The N-terminal methionine of the target, the hydrogenase maturation factor HypA from Planctomycetota, offers both a hydrophobic side chain and an exposed stretch of backbone. It leads into a glutamate-rich helix, beside which a second helix presents a largely nonpolar face. The binder is an antibody Fv. All structures and outcomes here are computed, so any statement about binding is a prediction with no affinity measurement behind it.

Target sequence: MSIVEALIEQVEGEVARAGAAGKVTRLSLSIGRLSGVQPDSIRFAFELLSPGTLVENAALEIEEPPAVCVCAGCGARTELDDFCLECPSCGSRDISIQGGREMLLQTIDLDEE

Starting Fv: VH: EVQLVQSGAEVKKPGASVKVSCKASGYDISVYSTYWVRQAPGQGLEWIGEIDPFFNYLNFNEKFKSRATLTVDTSTSTAYLELSSLRSEDTAVYYCARDHILGYWGQGTLVTVSS VL: DIQMTQSPSSLSASVGDRVTITCKASQNVNFFLAWFQQKPGKAPKGLIRSASTLQSGVPSRFSGSGSGTDFTLTISSLQPEDFATYYCQQRYSYPYTFGQGTKVEIK

Here is the predicted structure of the unmutated complex.
């Protein structure tokens, strides 16, 4: 199932479970910078797949949390746009990469009657 | 009008390969996932795998992963399933489907594997 | 793999009867559950997505309910054209497994 199709099915289920009615006006997503998914690709596919569904014409808001490289060698904390194998500051390979991989539906806003 | 038109029936020997085509019309095949399902005679439905040409990933039922190949040719608007090392238990009708709101399936392709 | 078990495997009913088919998942699939109808010699046809969302053009006598592991397809007043086999499918995790099917025969 495509990422956007899964999103639409998730929204349908959440709205039905809540007993809500009406059109979705806004969706808020969190897509981490190391998720491997570009927000613009999500926006493009959403525009093509949303017609005829309850998310048709919904505003799509995307937050892009960074990952952080935490170095055990020098203690530096560096925001990452891409994966690293070593600390950007000191070159140590004793690092951990925190966050930046999420793909989450955060909120659904409805046009209630 | 969205349509998926599949290639004709095939008869194969054990050990051969088969390639089933699924021509899409009425939509851009490059944006949607296409998945494949088979049904052995008198049996239920079995999900084989899917291809997403837009996000560039493949997912397979592990049962088929070593023998199945899924491709999409966007220039001809056609999806393909190739299944190799055929056995008699691969005799089935093979369906393609567009993975959006469940709505559209091909007509099916009978593949018969017999010695 | 998530196993999907349908009940009953087959049934016979009269036109106008209320028909209920159940589908049980071996683990939680939330609401990622679809129902399909298949007539002899034809491709499956989607009836219901997301457990309860009716597909466009599907008669309102069809309805779906449930979440998690237990799901129900209901035909409120069976019609002659409803003679078919019905399948549930979970769409929660790969592989997207189907139930074994429920054959509905019209008396």
């Amino acid at each position: 199932m495509s990422i956007v199709e899964a999103l639409i099915e998730q929204v349908e289920g959440e709205v039905a479970r809540a007993g809500a009615a009406g059109k979705v006006t806004r969706l808020s997503l969190s897509i981490g910078r190391l998720s491997g998914v570009q927000p613009d690709s999500i926006r493009f596919a959403f525009e093509l797949l949303s017609p005829g569904t309850l998310v048709e014409n919904a505003a799509l808001e995307i937050e892009e949390p960074p990952a952080v490289c935490v170095c055990a060698g020098c203690g530096a904390r560096t925001e990452l746009d891409d994966f690293c194998l070593e600390c950007p500051s000191c070159g140590s390979r004793d690092i951990s990469i925190q966050g930046g991989r999420e793909m989450l539906l955060q909120t659904i806003d409805l046009d209630e009657e | 009008e969205v349509q998926l038109v599949q290639s004709g029936a095939e008869v194969k020997k054990p050990g051969a390969s088969v390639k089933v085509s699924c021509k899409a019309s009425g939509y851009d095949i490059s944006v949607y996932s296409t998945y494949w399902v088979r049904q052995a005679p008198g049996q239920g439905l079995e999900w084989i795998g899917e291809i997403d040409p837009f996000f560039n990933y493949l997912n397979f039922n592990e049962k088929f992963k070593s023998r199945a190949t899924l491709t999409v040719d966007t220039s001809t608007s056609t999806a393909y399933l190739e299944l190799s090392s055929l056995r008699s238990e691969d005799t089935a009708v093979y369906y393609c489907a567009r993975d959006h709101i469940l709505g559209y399936w091909g007509q099916g392709t009978l593949v018969t594997v017999s010695s | 793999d998530i196993q999907m078990t349908q009940s009953p495997s087959s049934l016979s009913a009269s036109v106008g009867d209320r028909v209920t088919i159940t589908c049980k998942a071996s683990q939680n699939v939330n609401f990622f559950l679809a129902w399909f109808q298949q007539k002899p010699g034809k491709a499956p046809k989607g009836l219901i997505r997301s457990a309860s969302t009716l597909q466009s053009g599907v008669p309102s006598r069809f309805s779906g309910s449930g979440s998690g592991t237990d799901f129900t397809l209901t035909i409120s007043s069976l019609q002659p054209e409803d003679f078919a086999t019905y399948y549930c499918q979970q769409r929660y995790s790969y592989p997207y497994t189907f139930g074994q099917g429920t054959k509905v025969e019209i008396k």

Numbering is sequential along each chain. Binder residues carry the prefix VH or VL, and unprefixed residues belong to the target. Each round is compared with the parent sequence, the best design up to that point, which is initially the starting Fv.

Round 1 makes the substitution VH F55M, which is inferior by the score. In CDR-H2, VH Phe55 lies against Ile3, Val4, Ser41, Ile42 and Ala45, bridging the two helices, whereas methionine only grazes Ile3. A slender, flexible chain apparently cannot fill this hydrophobic hollow as the flat ring does.

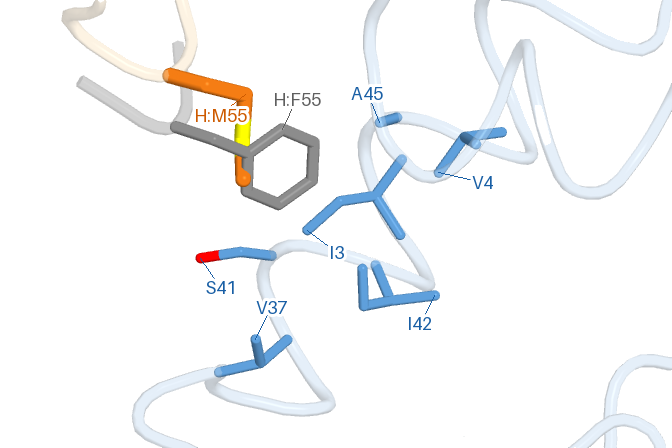
VH F55M among Ile3, Val4, Val37, Ser41, Ile42 and Ala45, with the old side chain gray, the new one orange and target residues blue. Dashes in these pictures mark polar contacts in a single prediction; the description keeps to bonds found in a majority of the models.

Round 2 pairs VH F55W with VL Y94R, and the result is inferior by the score. Tryptophan keeps Ile3, Ser41 and Ile42 and reaches Val37, but gives up Val4 and Ala45. In CDR-L3, VL Tyr94 hydrogen-bonds to the Met1 backbone, while arginine finds no lasting partner. Either change could be responsible.

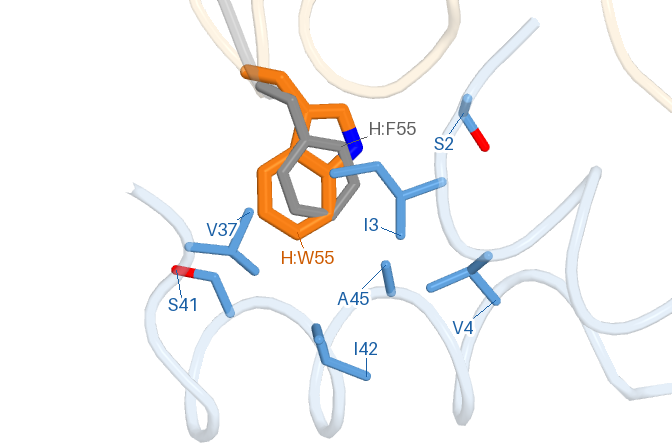
VH F55W beside Ile3, Val4, Val37, Ser41, Ile42 and Ala45.

In round 3, VH D99N joins VL F31L, F32K and R49Y, giving a variant far inferior by the score. It cannot be placed reliably on the target, so only the original contacts are informative. VH Asp99 engages Met1, the two CDR-L1 phenylalanines cover the first helix from Glu9 to Arg17, and framework residue VL Arg49 forms a salt bridge with Glu12. Disturbing them all together probably removes too much support.

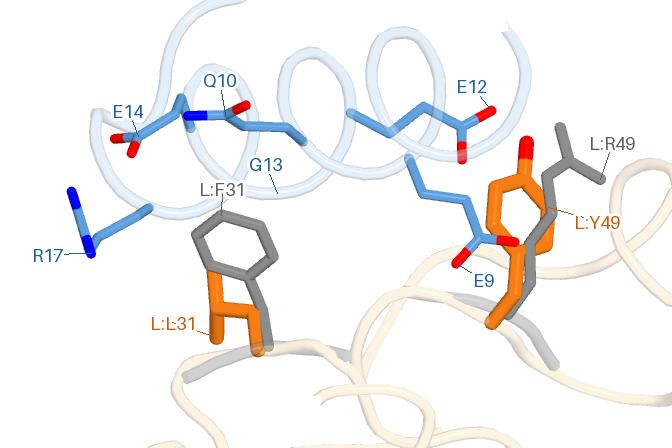
VL F31L and R49Y overlaid on the parent pose, near Glu9, Gln10, Glu12, Gly13, Glu14 and Arg17.

Round 4 introduces VH F55D and H100M. By the score, the pair is far inferior, and its binding mode is uncertain. Aspartate would bring a charge into the hollow between the helices, likely at a high cost in desolvation. Methionine also lacks the ring nitrogens with which VH His100, in CDR-H3, can hydrogen-bond to Glu5 and the Leu49 backbone.

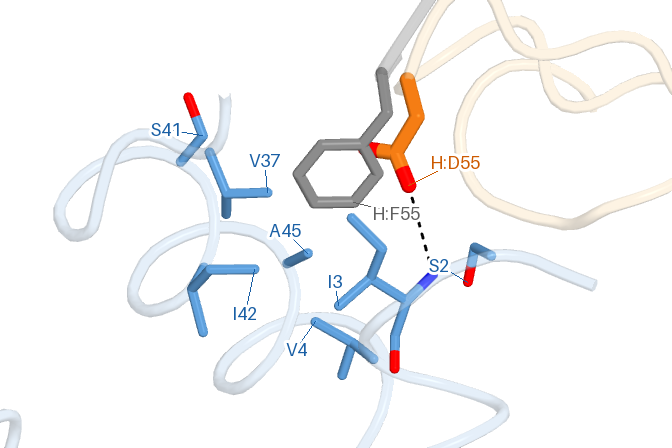
VH F55D with Ile3, Val4, Val37, Ser41, Ile42 and Ala45.

Round 5, with VH F55Y and VL Y96F, is far inferior by the score and yields no dependable model of the complex. One hydroxyl is added in mostly nonpolar surroundings, and another is removed from VL Tyr96, which rests against Met1. Even these conservative exchanges seem to matter, although their effects cannot be separated.

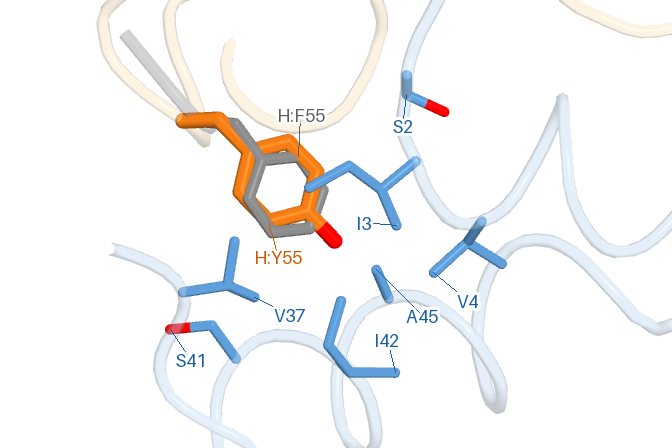
VH F55Y next to Ile3, Val4, Val37, Ser41, Ile42 and Ala45.

Round 6 combines VH S33A with VL T53S, R91L and Y96Q, and proves far inferior by the score. No convincing pose emerges. VH Ser33 and VL Thr53 are marginal contacts in the parent sequence, but VL Arg91 and VL Tyr96 both press on Met1, and the arginine also pairs with Glu9. The two CDR-L3 substitutions are therefore the likelier cause.

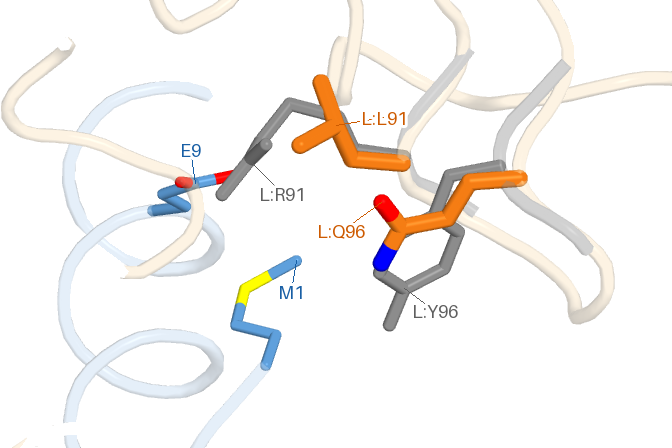
VL R91L and Y96Q superposed on the parent pose, with Met1 and Glu9.

The substitutions of round 7, VL F31N and S52F, are together inferior by the score. VL Phe31 spreads across Gln10, Gly13, Glu14 and Arg17. Asparagine retains only Gly13 of these and adds a hydrogen bond to the Glu9 backbone, while VL Phe52 firms up a faint contact with Ala16. These gains seem too small to replace a ring lying along the helix.

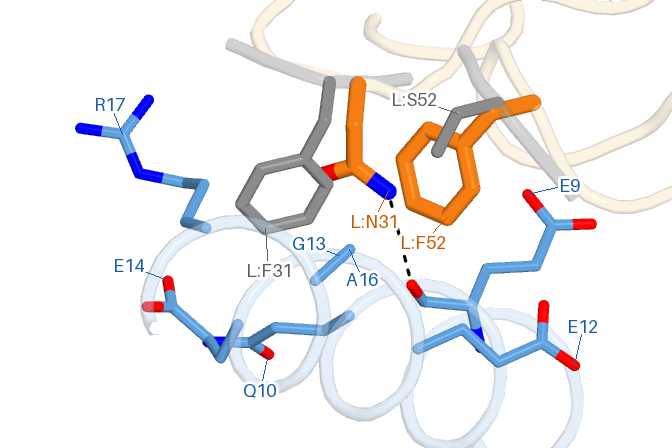
VL F31N and S52F along Glu9, Gln10, Glu12, Gly13, Glu14, Ala16 and Arg17.

Round 8 brings VH E50T and D99L together with VL F31P and F32D. The variant is far inferior by the score, with no trustworthy placement. Both VH carboxylates that hydrogen-bond to the Met1 backbone disappear, as do both CDR-L1 rings. VL Asp32 would also sit near Glu9, where repulsion is plausible.

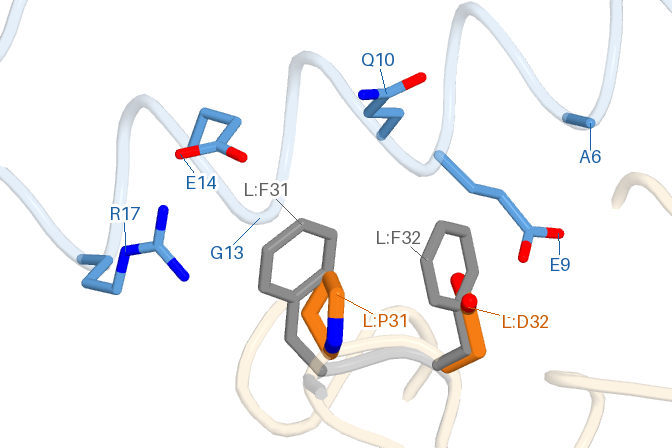
VL F31P and F32D set on the parent pose, beside Ala6, Glu9, Gln10, Gly13, Glu14 and Arg17.

For round 9, the substitutions are VH F54R and VL F32W, S50A and R91K, a set far inferior by the score. The pose is unresolved. Arginine replaces a ring lying on Ser41, Phe44 and Ala45, and alanine cannot make the hydrogen bond from VL Ser50 to Glu12. Tryptophan and lysine keep the character of the residues they replace but may fit differently around Glu9.

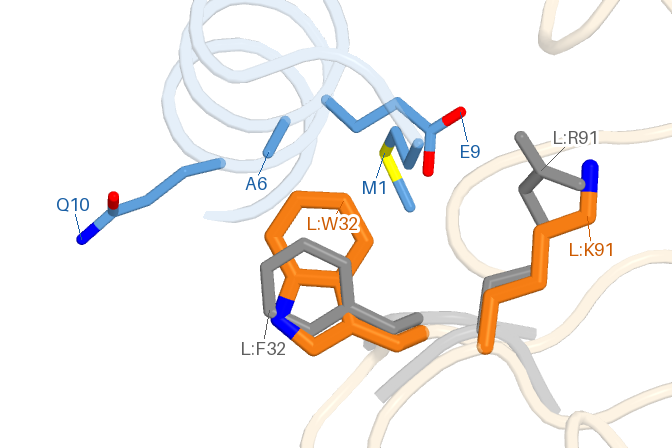
VL F32W and R91K overlaid on the parent pose, with Met1, Ala6, Glu9 and Gln10.

Round 10 tests VH F54P with VL S50F, R91Y and Y96L, and the outcome is far inferior by the score. No reliable complex is predicted. Phenylalanine puts bulk where a small hydroxyl meets Glu12, tyrosine forfeits the salt bridge to Glu9, and leucine alters the surface against Met1. Proline may additionally distort CDR-H2.

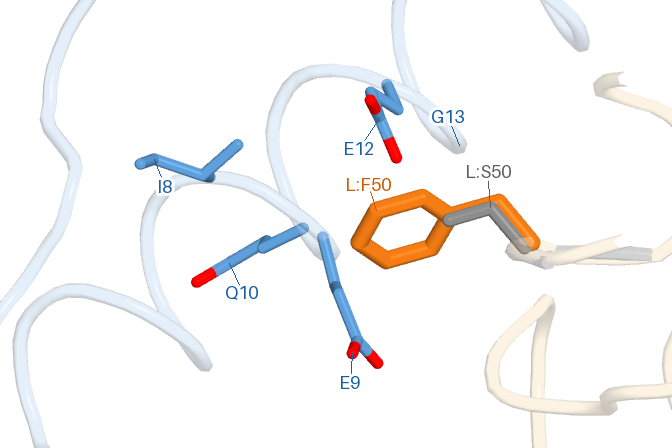
VL S50F superposed on the parent pose, near Ile8, Glu9, Gln10, Glu12 and Gly13.

Round 11 makes VH F54L and L102R, which are superior by the score. VH Leu54 still covers Phe44 and Ala45, though not Ser41. Whereas VH Leu102 has no persistent contact, arginine reaches Leu49 and hydrogen-bonds to the backbone of Leu48, Leu49 and Pro51. Carbonyls left free at the end of a helix suit a guanidinium group, so this is the likelier source of the gain, although it is not tested alone.

Elsewhere, VH Val31 gains Phe44 and VH Tyr32 gains Leu48. VH Asp99 leaves Met1 and lies close to the like-charged Glu5, to which VH His100 loses a hydrogen bond. Both substitutions enter the parent sequence.

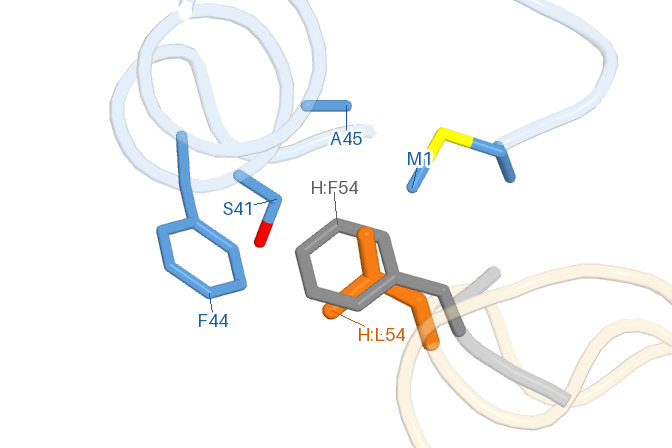
VH F54L with Met1, Ser41, Phe44 and Ala45.

In round 12, VH V31D, Y32L and H100Y accompany VL T53I, and the combination is superior by the score. In CDR-H1, VH Asp31 touches Leu48 as well as Phe44, and VH Leu32 trades Met1 for Leu49 while keeping Leu48. VH Tyr100 preserves the packing and main-chain hydrogen bond to Glu5 and adds contact with Met1. VL Ile53 extends from Glu12 to Leu54.

VH Ser33 now hydrogen-bonds to Glu5 and VH Leu54 recovers Ser41. On the other hand, VH Asp52 approaches Glu5, VH Arg102 lets go of Leu49, and VL Phe31 loses Gln10. Better nonpolar packing may explain the net gain, but no single substitution can be credited. All four are carried forward.

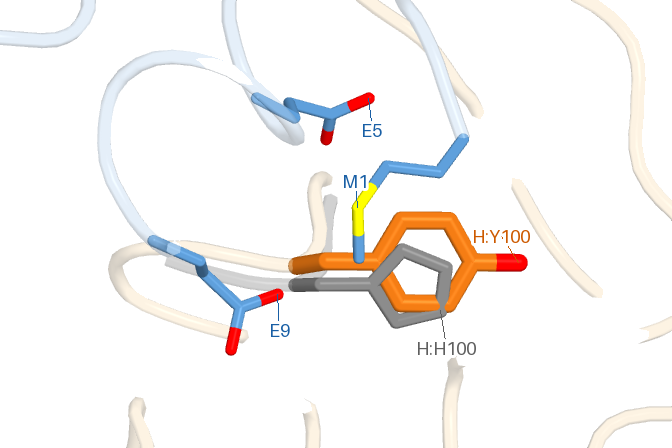
VH H100Y beside Met1, Glu5 and Glu9.

Round 13 tries VH Y57F, which is about equivalent by the score. The CDR-H2 tyrosine hydrogen-bonds to the backbone of Met1 and Ser2, whereas phenylalanine simply lies against both residues. The hydroxyl appears dispensable, perhaps because packing compensates. The parent sequence keeps tyrosine.

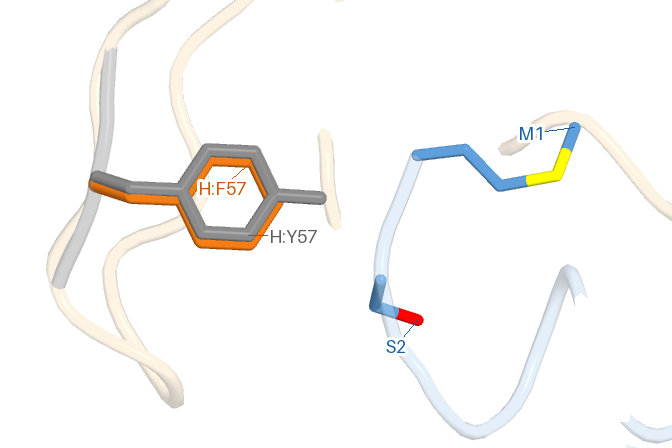
VH Y57F against Met1 and Ser2.

In round 14, VH D99W is far inferior by the score. VH Asp99 touches Leu49 and sits near Glu5. Tryptophan removes that apparent repulsion but makes no stable target contact. VH Ile101 gains Thr53, while VH Leu32 loses Leu48 and VH Ser33 loses its bond to Glu5. The bulky indole probably displaces the neighboring loops, so relieving a like-charge pair is not enough.

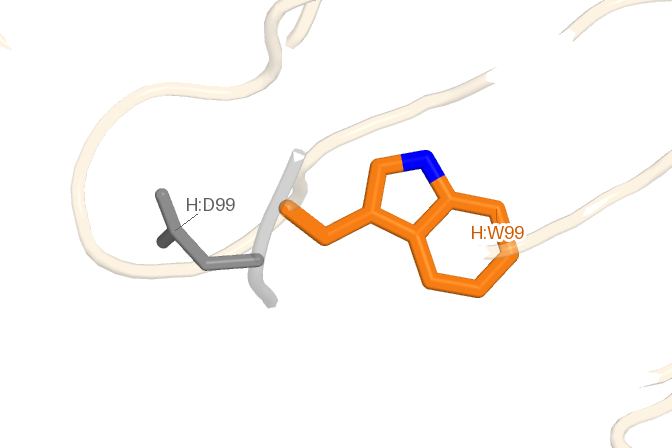
VH D99W, with the parent binder overlaid on the new pose and no target residue near enough to draw.

Round 15 introduces VH P53L, which is superior by the score and is retained. Neither proline nor leucine touches the target consistently, so the contacts do not explain the result. An indirect effect on CDR-H2, just ahead of VH Leu54 and VH Phe55, is possible.

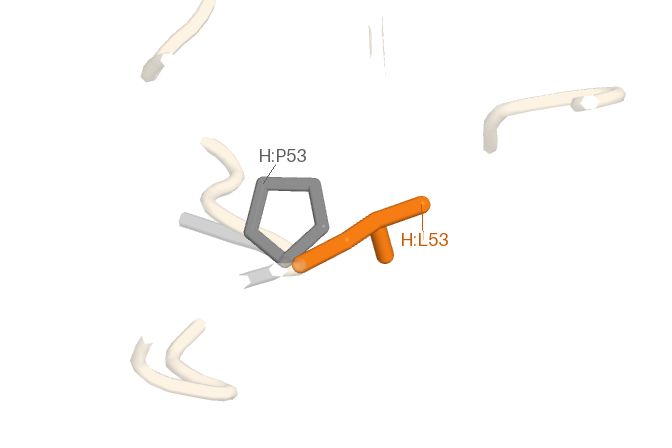
VH P53L, with no target residue close enough to be shown.

Round 16 combines VH L32N, D52Q and Y100F with VL S52N. By the score it is far inferior, and the complex cannot be modelled with confidence. Asparagine puts a polar amide against Leu48 and Leu49, and the ring beside Met1 and Glu5 loses its hydroxyl. VL Ser52 only brushes Ala16, and any benefit from neutralizing VH Asp52 near Glu5 is obscured.

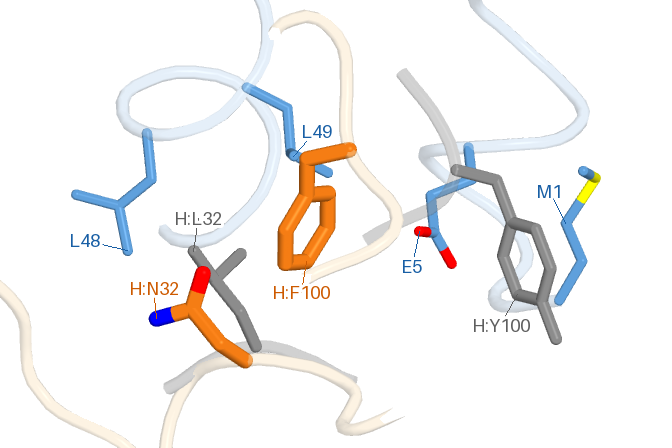
VH Y100F and L32N laid over the parent pose, with Met1, Glu5, Leu48 and Leu49.

Round 17 pairs VH L32M with VL S50D, a variant far inferior by the score. Methionine keeps Leu48 and Leu49. Aspartate, however, loses the hydrogen bonds that VL Ser50 makes with Glu9 and Glu12 and places a negative charge near both, making repulsion the likelier explanation. VL Phe32 also loses Met1 and Ala6, and VL Arg49 its bond to the Gly52 backbone, although VL Phe31 regains Gln10.

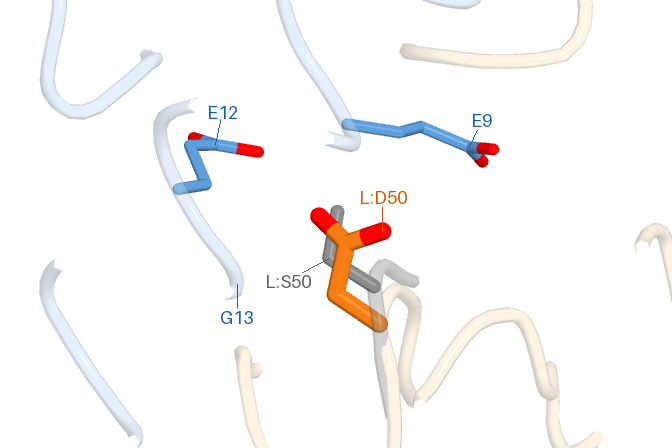
VL S50D near Glu9, Glu12 and Gly13.

The best design is that of round 15, carrying VH V31D, Y32L, P53L, F54L, H100Y and L102R and VL T53I. It is far superior to the starting Fv by the score, and its interface is predicted with confidence.

Final Fv: VH: EVQLVQSGAEVKKPGASVKVSCKASGYDISDLSTYWVRQAPGQGLEWIGEIDLLFNYLNFNEKFKSRATLTVDTSTSTAYLELSSLRSEDTAVYYCARDYIRGYWGQGTLVTVSS VL: DIQMTQSPSSLSASVGDRVTITCKASQNVNFFLAWFQQKPGKAPKGLIRSASILQSGVPSRFSGSGSGTDFTLTISSLQPEDFATYYCQQRYSYPYTFGQGTKVEIK

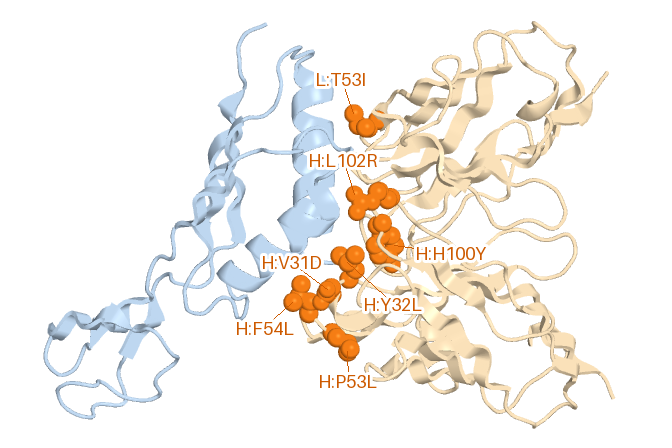
The final complex, with the target pale blue, the binder pale orange and side chains that differ from the start as orange spheres.

For this target, the predictions favor enclosing Met1 with VH Tyr100 and VL Phe32, Arg91 and Tyr96, while VH Glu50, VL Tyr94 and VL Tyr96 bond to its backbone. Between the helices they favor phenylalanine at VH 55, the position with the clearest evidence for a specific ring. The second helix suits leucines at VH 32 and 54, with arginine at VH 102 meeting the backbone at its end. The acidic helix suits arginines at VL 49 and 91, a small hydrogen-bonding residue at VL 50 and aromatic cover from VL 31 and 32, with isoleucine at VL 53 reaching Leu54.

The predictions argue against new negative charge near Glu9 and Glu12, polar groups on the hydrophobic patches, tryptophan at VH 99 and the replacement of several established contacts at once. Most of these preferences rest on grouped substitutions and are correspondingly tentative.